The target is a DUF4926 domain-containing protein from Microcystis, or possibly one domain of it: MQTVQLFQQVKLCGDVPDTIFKKGDQGTIVEYLPPNEQQSEAGYLLEMFDNNETLDVIAVPISWITSIN

The starting design was a minibinder of 91 residues: SSFRYYFIIVALNKAIRQFVEGGEEKVEMPKDTAVRLMKQLAKRFEEEGEKDIAKDLKKIIKNSDEPRKKILKKLYKLFDKYGLMKYSYFQ

The site lay mostly on the target's strands, where nonpolar V30, L45 and V57 sat among acidic E31, E47 and D56, with F7 and F49 also within reach. The binder covered it with its first two helices, the loop between them and both ends of its chain. Every structure and every effect on binding I will describe came from a prediction model, and none from a laboratory test.

We began with P30S, in the binder's connecting loop, where the proline lay against the target's F7. Against the starting design, the prediction came back far worse, and the model could no longer place the binder with confidence. Proline offers an aromatic ring a nonpolar surface and also stiffens a loop, so serine may have given up both.

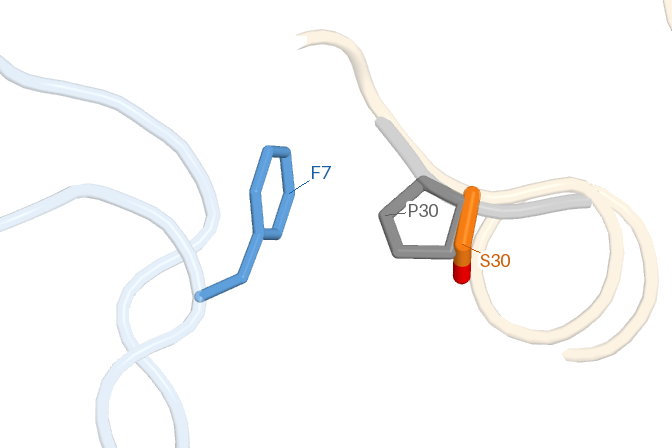
P30S beside the target's F7, laid onto the starting pose, with the old side chain gray, the new one orange and target residues blue. In every panel, a dashed line is a polar contact in that particular model; some don't hold up in repeat predictions, and the text doesn't count them.

Round two was K14R/Q40K/I53E. In the binder's first helix, K14 formed a salt bridge with the target's E31. In the second, Q40 touched the target's T54 and hydrogen-bonded to its L55 backbone, while I53, in the third, had no steady contact. Relative to the start, this was predicted to be a better binder, and it became the baseline. R14 kept the bridge and also reached the target's L6, K40 did what glutamine had done, and E53 stayed out of contact. Arginine's reach or extra positive charge near an acidic surface may have helped, but no edit was tested alone.

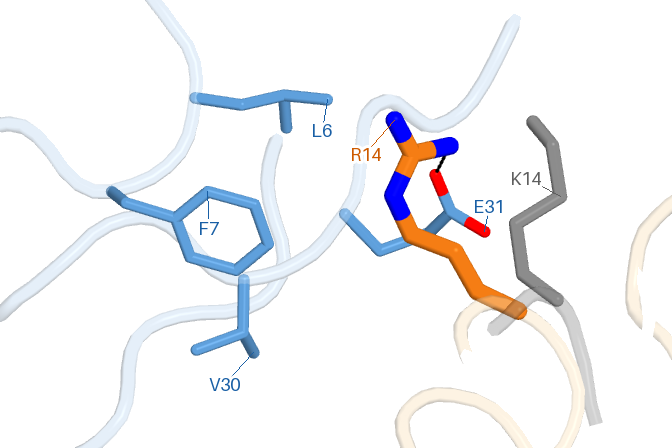
K14R with the target's L6, F7, V30 and E31.

Next came L37F, at a second-helix leucine that rested against the target's E47. With this edit, binding was expected to be far poorer. No reliable pose emerged; my inference is that the space suited leucine's shape and could not take a rigid ring.

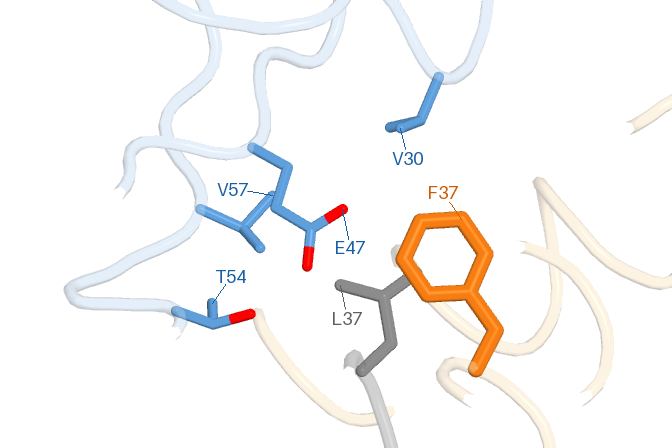
L37F with the target's V30, E47, T54 and V57.

Round four tried E28F/M29K/L37N. In the binder's loop, E28 grazed the target's F7 and M29 lay against it, while L37 met the target's E47. Following these edits, the binder was predicted to bind far more weakly, and its placement was uncertain. Two nonpolar contact residues had turned polar, a plausible cost, though we cannot divide the blame.

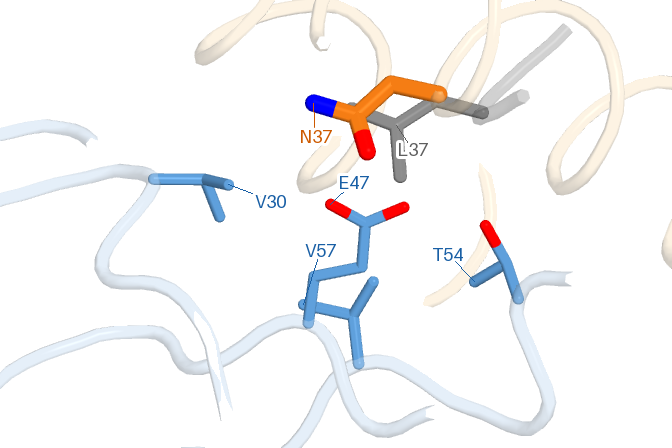
L37N, laid onto the baseline's pose, with the target's V30, E47, T54 and V57.

F90Q changed the binder's tail, where the phenylalanine touched the target's E31 and P34. From what the model said, it likely had little effect on binding, and the baseline stayed. Q90 only brushed the target's N36, and the binder's R4 lost its salt bridge to the target's D56. Apparently neither that ring nor that bridge was essential.

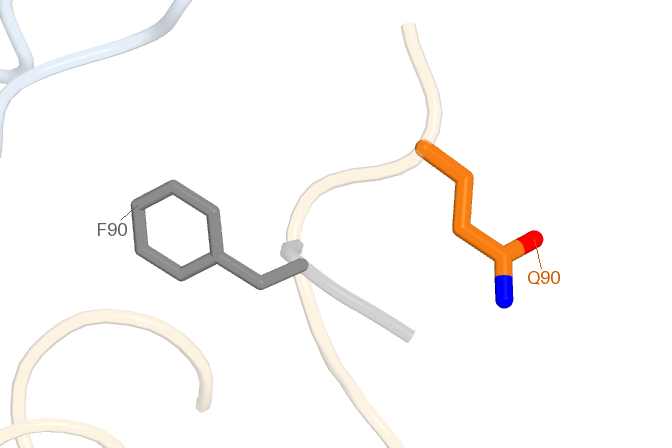
F90Q, with the old binder laid onto the new pose and no target residue near enough to draw.

Then came R36S, in the second helix, where the arginine formed a salt bridge with the target's E47 and leaned on its F49. The computed verdict against the baseline was far worse. Serine still hydrogen-bonded to E47, but the charge pairing and the F49 contact were gone. That suggests a hydrogen bond alone could not replace a long, charged side chain.

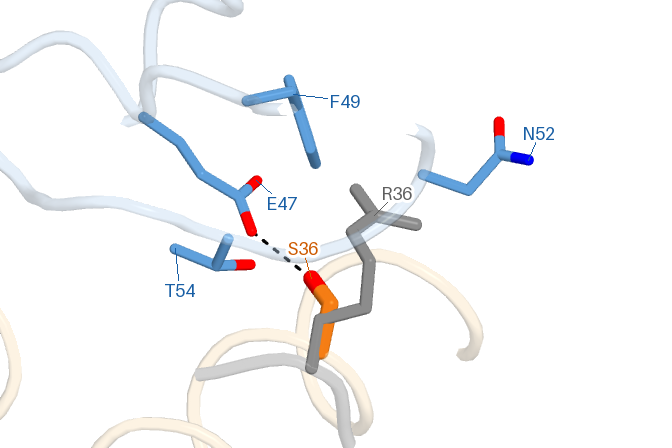
R36S with the target's E47, F49, N52 and T54.

Round seven was R36K/Y89S/F90W. Besides that same arginine, it changed the binder's Y89, which had no steady contact in this baseline, and F90, which touched the target's E31 and P34. Relative to the baseline, it made a poorer predicted binder. K36 kept the salt bridge but lost F49, and S89 skimmed the target's L33 and N36. W90 spread over a patch including the target's L33, A59 and P61 and hydrogen-bonded to its P34 backbone, while the binder's R44 gained a bond to the target's L55 backbone. Those gains were not enough, perhaps because lysine lacks arginine's flat end for lying against an aromatic ring.

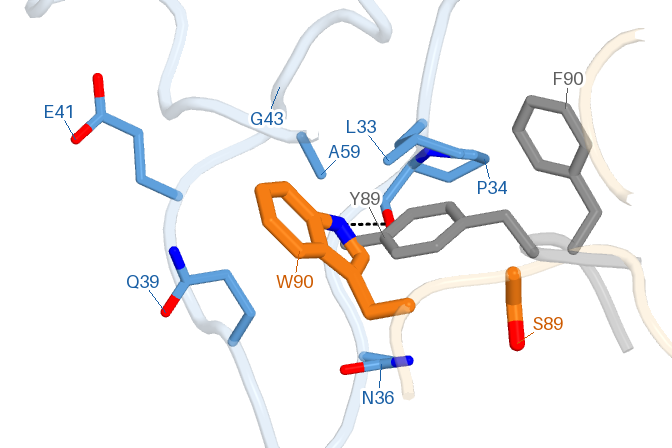
F90W/Y89S, the old binder laid onto the new pose, with target residues including L33, P34, N36 and A59.

We moved to R4F/F7W/K40F. The binder's R4 paired with the target's D56, its own F7 in the first helix covered the target's L45, V57, I58 and A59, and its K40 held the target's T54 and L55 backbone. With these edits, binding was expected to be much poorer. F4 found no steady partner, W7 touched the target's L33 and L45, and F40 lay along target residues 54 to 57 without the hydrogen bond. The binder's L37 picked up the target's V30, but V10 and A11 lost their contacts, as though the first helix had shifted.

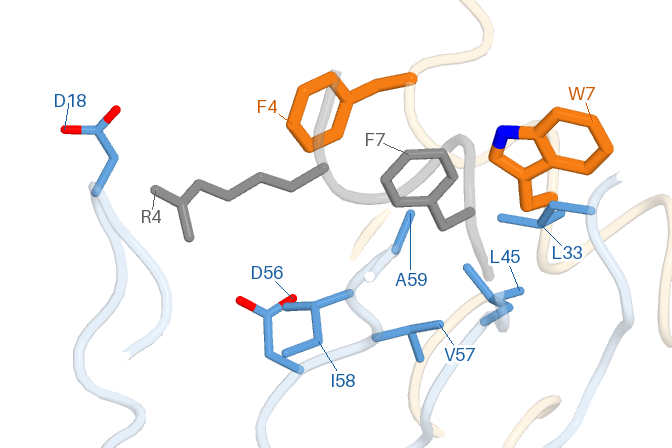
F7W/R4F with target residues including L33, L45, D56 and V57.

Round nine made F7W alone, replacing the binder's ring over the target's L45, V57, I58 and A59. Following this edit, the binder was predicted to bind more strongly, and we had a new baseline. Tryptophan gave up I58 but reached the target's L33, probably covering this nonpolar patch more fully. So the previous loss pointed to R4F, K40F or the combination.

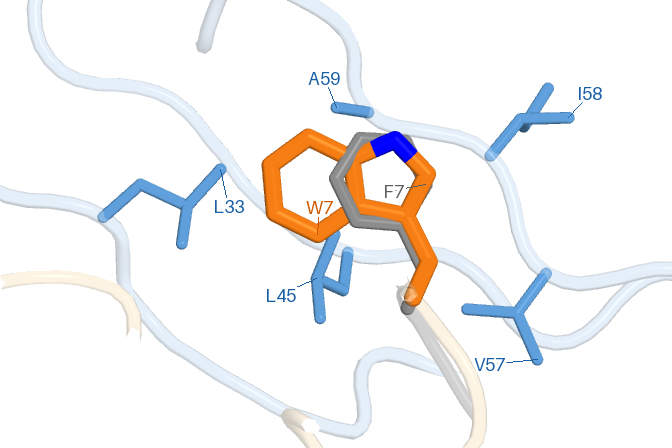
F7W with the target's L33, L45, V57, I58 and A59.

Next was W7G/G22E/Y89F. The binder's W7 covered that patch, and G22, in a loop, had no steady contact. Its Y89 now rested on the target's L33 and P34, hydrogen-bonding to the P34 backbone and to N36. By the model's account, these edits likely diminished binding greatly. G7 hardly reached the target's L45 and V57, and neither E22 nor F89 held a contact, although the binder's F90 found L45. Glycine presumably left the patch uncovered and may have loosened the helix, while phenylalanine lacked tyrosine's hydrogen-bonding hydroxyl.

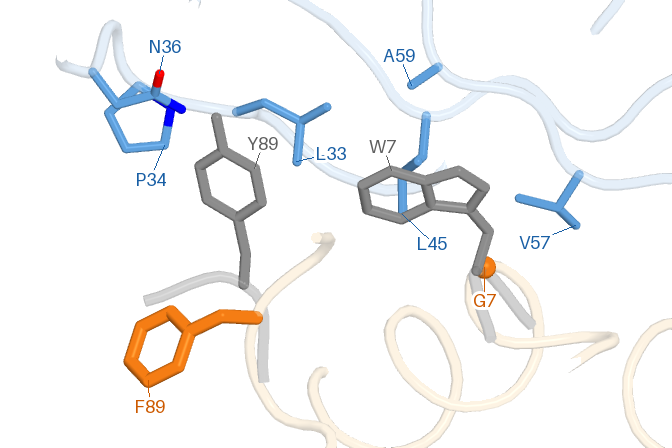
W7G/Y89F with the target's L33, P34, N36, L45, V57 and A59.

Round eleven tried I8L/P30W/R36H. The binder's I8 touched the target's V57, P30 its F7, and R36 its E47 and F49. The prediction came back far below the baseline, with no trustworthy placement. Histidine is shorter than arginine and mostly neutral, and both positions 30 and 36 had proved sensitive alone, so this told us little about I8L.

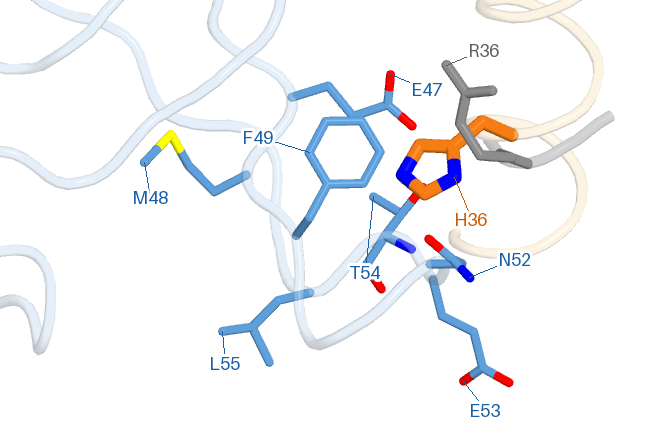
R36H, laid onto the baseline's pose, with target residues including E47, F49 and T54.

Then came W7N/K26L/V27P. The binder's W7 lay over the target's L33, L45, V57 and A59. In the loop, K26 had no steady contact and V27 touched the target's L6 and F7. Relative to the baseline, this made a better predicted binder, and all three edits were carried forward. N7 still touched L45 and V57 and added a hydrogen bond to the V57 backbone. P27 kept valine's contacts, L26 made no steady one, and the binder's Y89 lost its bond to the target's N36. Asparagine may have traded coverage for a well-placed bond to the strand, and proline may have steadied the loop, but their contributions were never separated.

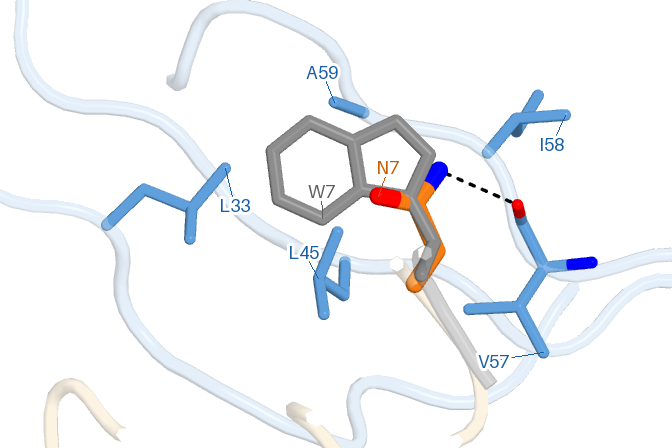
W7N with the target's L33, L45, V57, I58 and A59.

Round thirteen was E28R/R36F/R44W. The binder's E28 grazed the target's F7, while R36 and R44, on the second helix, formed salt bridges with the target's E47 and D56. With these edits, binding was expected to be far poorer, and the model settled on no dependable pose. Aromatic rings cannot pair with those acids as the arginines did, which seems the likeliest explanation.

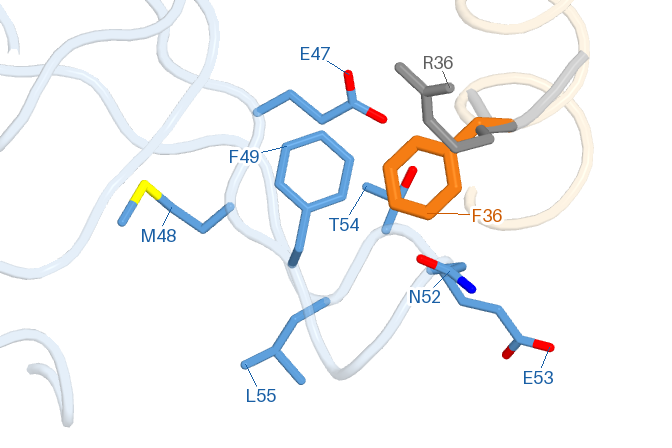
R36F, laid onto the baseline's pose, with target residues including E47, F49 and T54.

P30I/R36Y/K40I altered the binder's proline on the target's F7, its arginine on E47 and F49, and its lysine on T54 and the L55 backbone. Following these edits, predicted binding was much weaker, and the complex was uncertain. Losing the loop's stiffness, the salt bridge or the backbone bond could each have contributed.

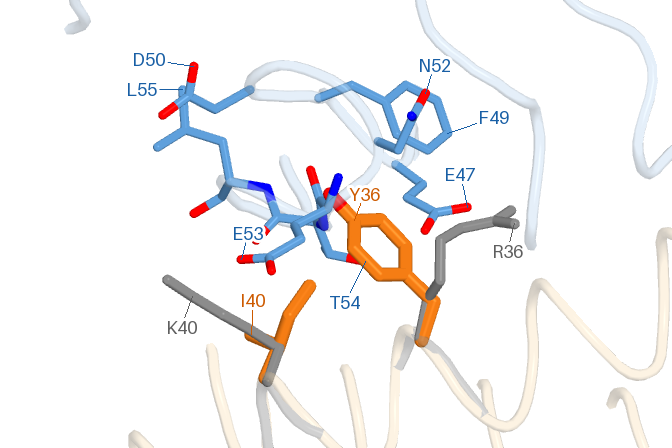
R36Y/K40I, laid onto the baseline's pose, with target residues including E47, F49, T54 and L55.

Round fifteen brought A11V/P27M/M29Y. The binder's A11, in the first helix, sat against the target's V30; P27 touched the target's L6 and F7, and M29 also touched F7. From what the model said, binding likely fell a long way. Yet V11 added the target's L45, Y29 added a hydrogen bond to its V30 backbone, and M27 kept F7 while losing L6. These contacts do not explain so large a drop, though crowding or a looser loop is possible.

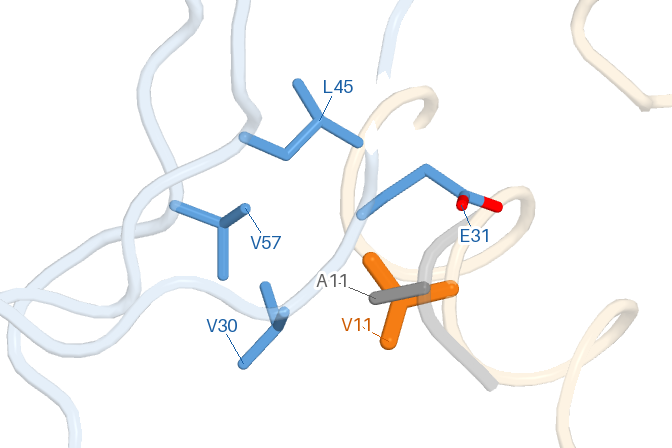
A11V with the target's V30, E31, L45 and V57.

Next was N7D/P27E/P30L. The binder's N7 touched the target's L45 and bonded to its V57 backbone, and both prolines lay against the target's F7. The computed result was far worse than the baseline. D7 retained only L45, E27 had no steady contact, and L30 stayed on F7. The binder's A15 and Q18 now met that ring too, while Y89 left the target's L33 and P34. Aspartate lacks asparagine's side-chain hydrogen-bond donor, and two new negative charges probably suited this acidic site badly.

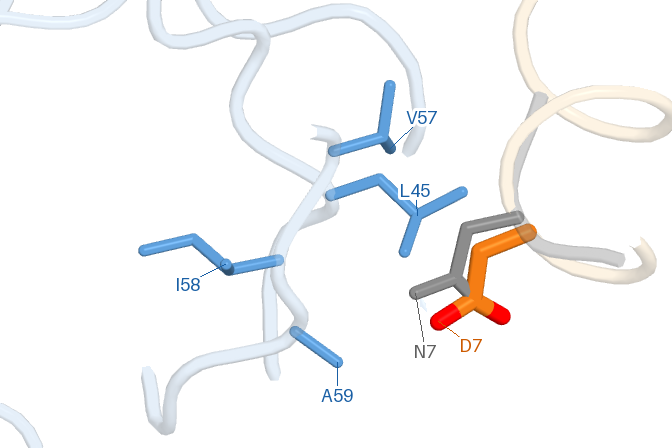
N7D with the target's L45, V57, I58 and A59.

Round seventeen tried N7F/R14K/M29K. The binder's N7 held the target's L45 and V57, R14 its L6 and E31, and M29 its F7. Relative to the baseline, this was a far poorer predicted binder, one the model could not position reliably. F7 and K14 had both served in the starting binder, so suspicion falls on the charge at 29, although undoing earlier edits may also have cost something.

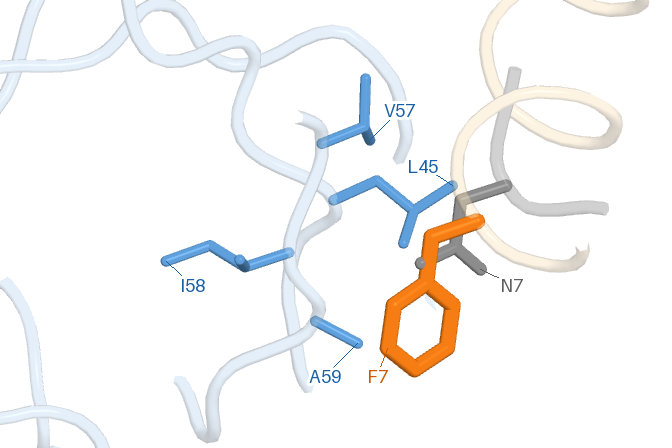
N7F with the target's L45, V57, I58 and A59.

A11P/R14V/Y89I changed the binder's alanine on the target's V30, its arginine on L6 and E31, and its tyrosine on L33 and P34. With these edits, binding was expected to be much poorer, and no convincing pose appeared. Proline tends to break a helix and valine cannot form a salt bridge, so the first helix may have suffered twice.

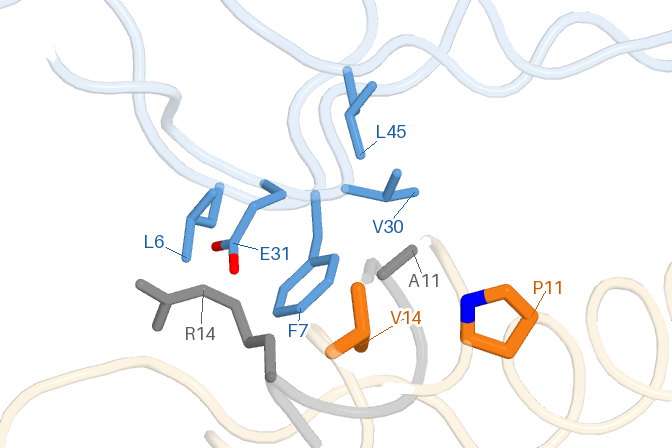
R14V/A11P with the target's L6, F7, V30, E31 and L45.

Round nineteen was V10K/R14N/Y89N. The binder's V10, in the first helix, rested on the target's L45, with R14 again on L6 and E31 and Y89 on L33 and P34. Following these edits, the binder was predicted to bind far more weakly. K10 only skimmed the target's L33 and L45, and both asparagines hydrogen-bonded to its E31. Neutral bonds apparently did not make up for the lost salt bridge and nonpolar contacts.

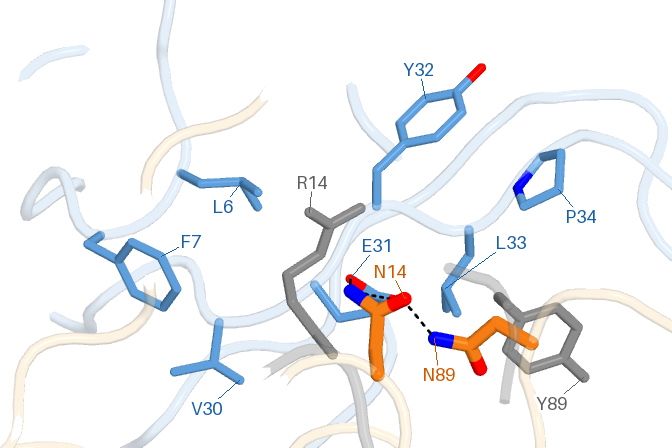
Y89N/R14N with target residues including L6, E31, L33 and P34.

The best design was therefore the one from round twelve, which differed from the start by F7N/K14R/K26L/V27P/Q40K/I53E. It was predicted to bind far better than the start, with a confidently modelled interface.

Its sequence was: SSFRYYNIIVALNRAIRQFVEGGEELPEMPKDTAVRLMKKLAKRFEEEGEKDEAKDLKKIIKNSDEPRKKILKKLYKLFDKYGLMKYSYFQ

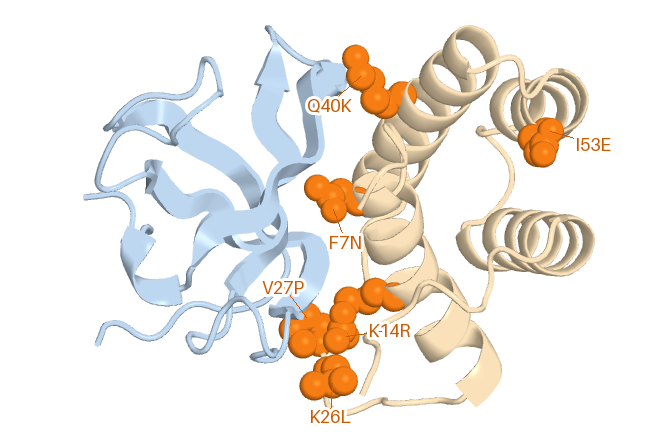
The whole final complex, with the target pale blue, the binder pale orange and side chains that differ from the start as orange spheres.

So what does this target want? The predictions favored positive side chains on the binder: arginine at 36 for the target's E47 and F49, arginine at 14 for its E31 and L6, arginine at 44 for its D56, and lysine at 40 for its L55 backbone. Between them, they favored modest nonpolar residues, the binder's I8, V10, A11 and L37, and around the target's F7 a loop carrying P27, M29 and P30. At binder position 7, tryptophan improved on phenylalanine, and the best design used asparagine to bond to the target's V57 backbone. In the tail, the binder's Y89 lay on the target's L33 and P34, while F90 appeared dispensable.

The clearest things to avoid, each shown by a single edit, were serine at binder positions 30 or 36 and phenylalanine at 37. On the weaker evidence of combined edits, the predictions also disfavored acids at 7 and 27, lysine at 10 or 29, proline in the first helix, and trading the charged anchors for neutral residues, even when new contacts appeared.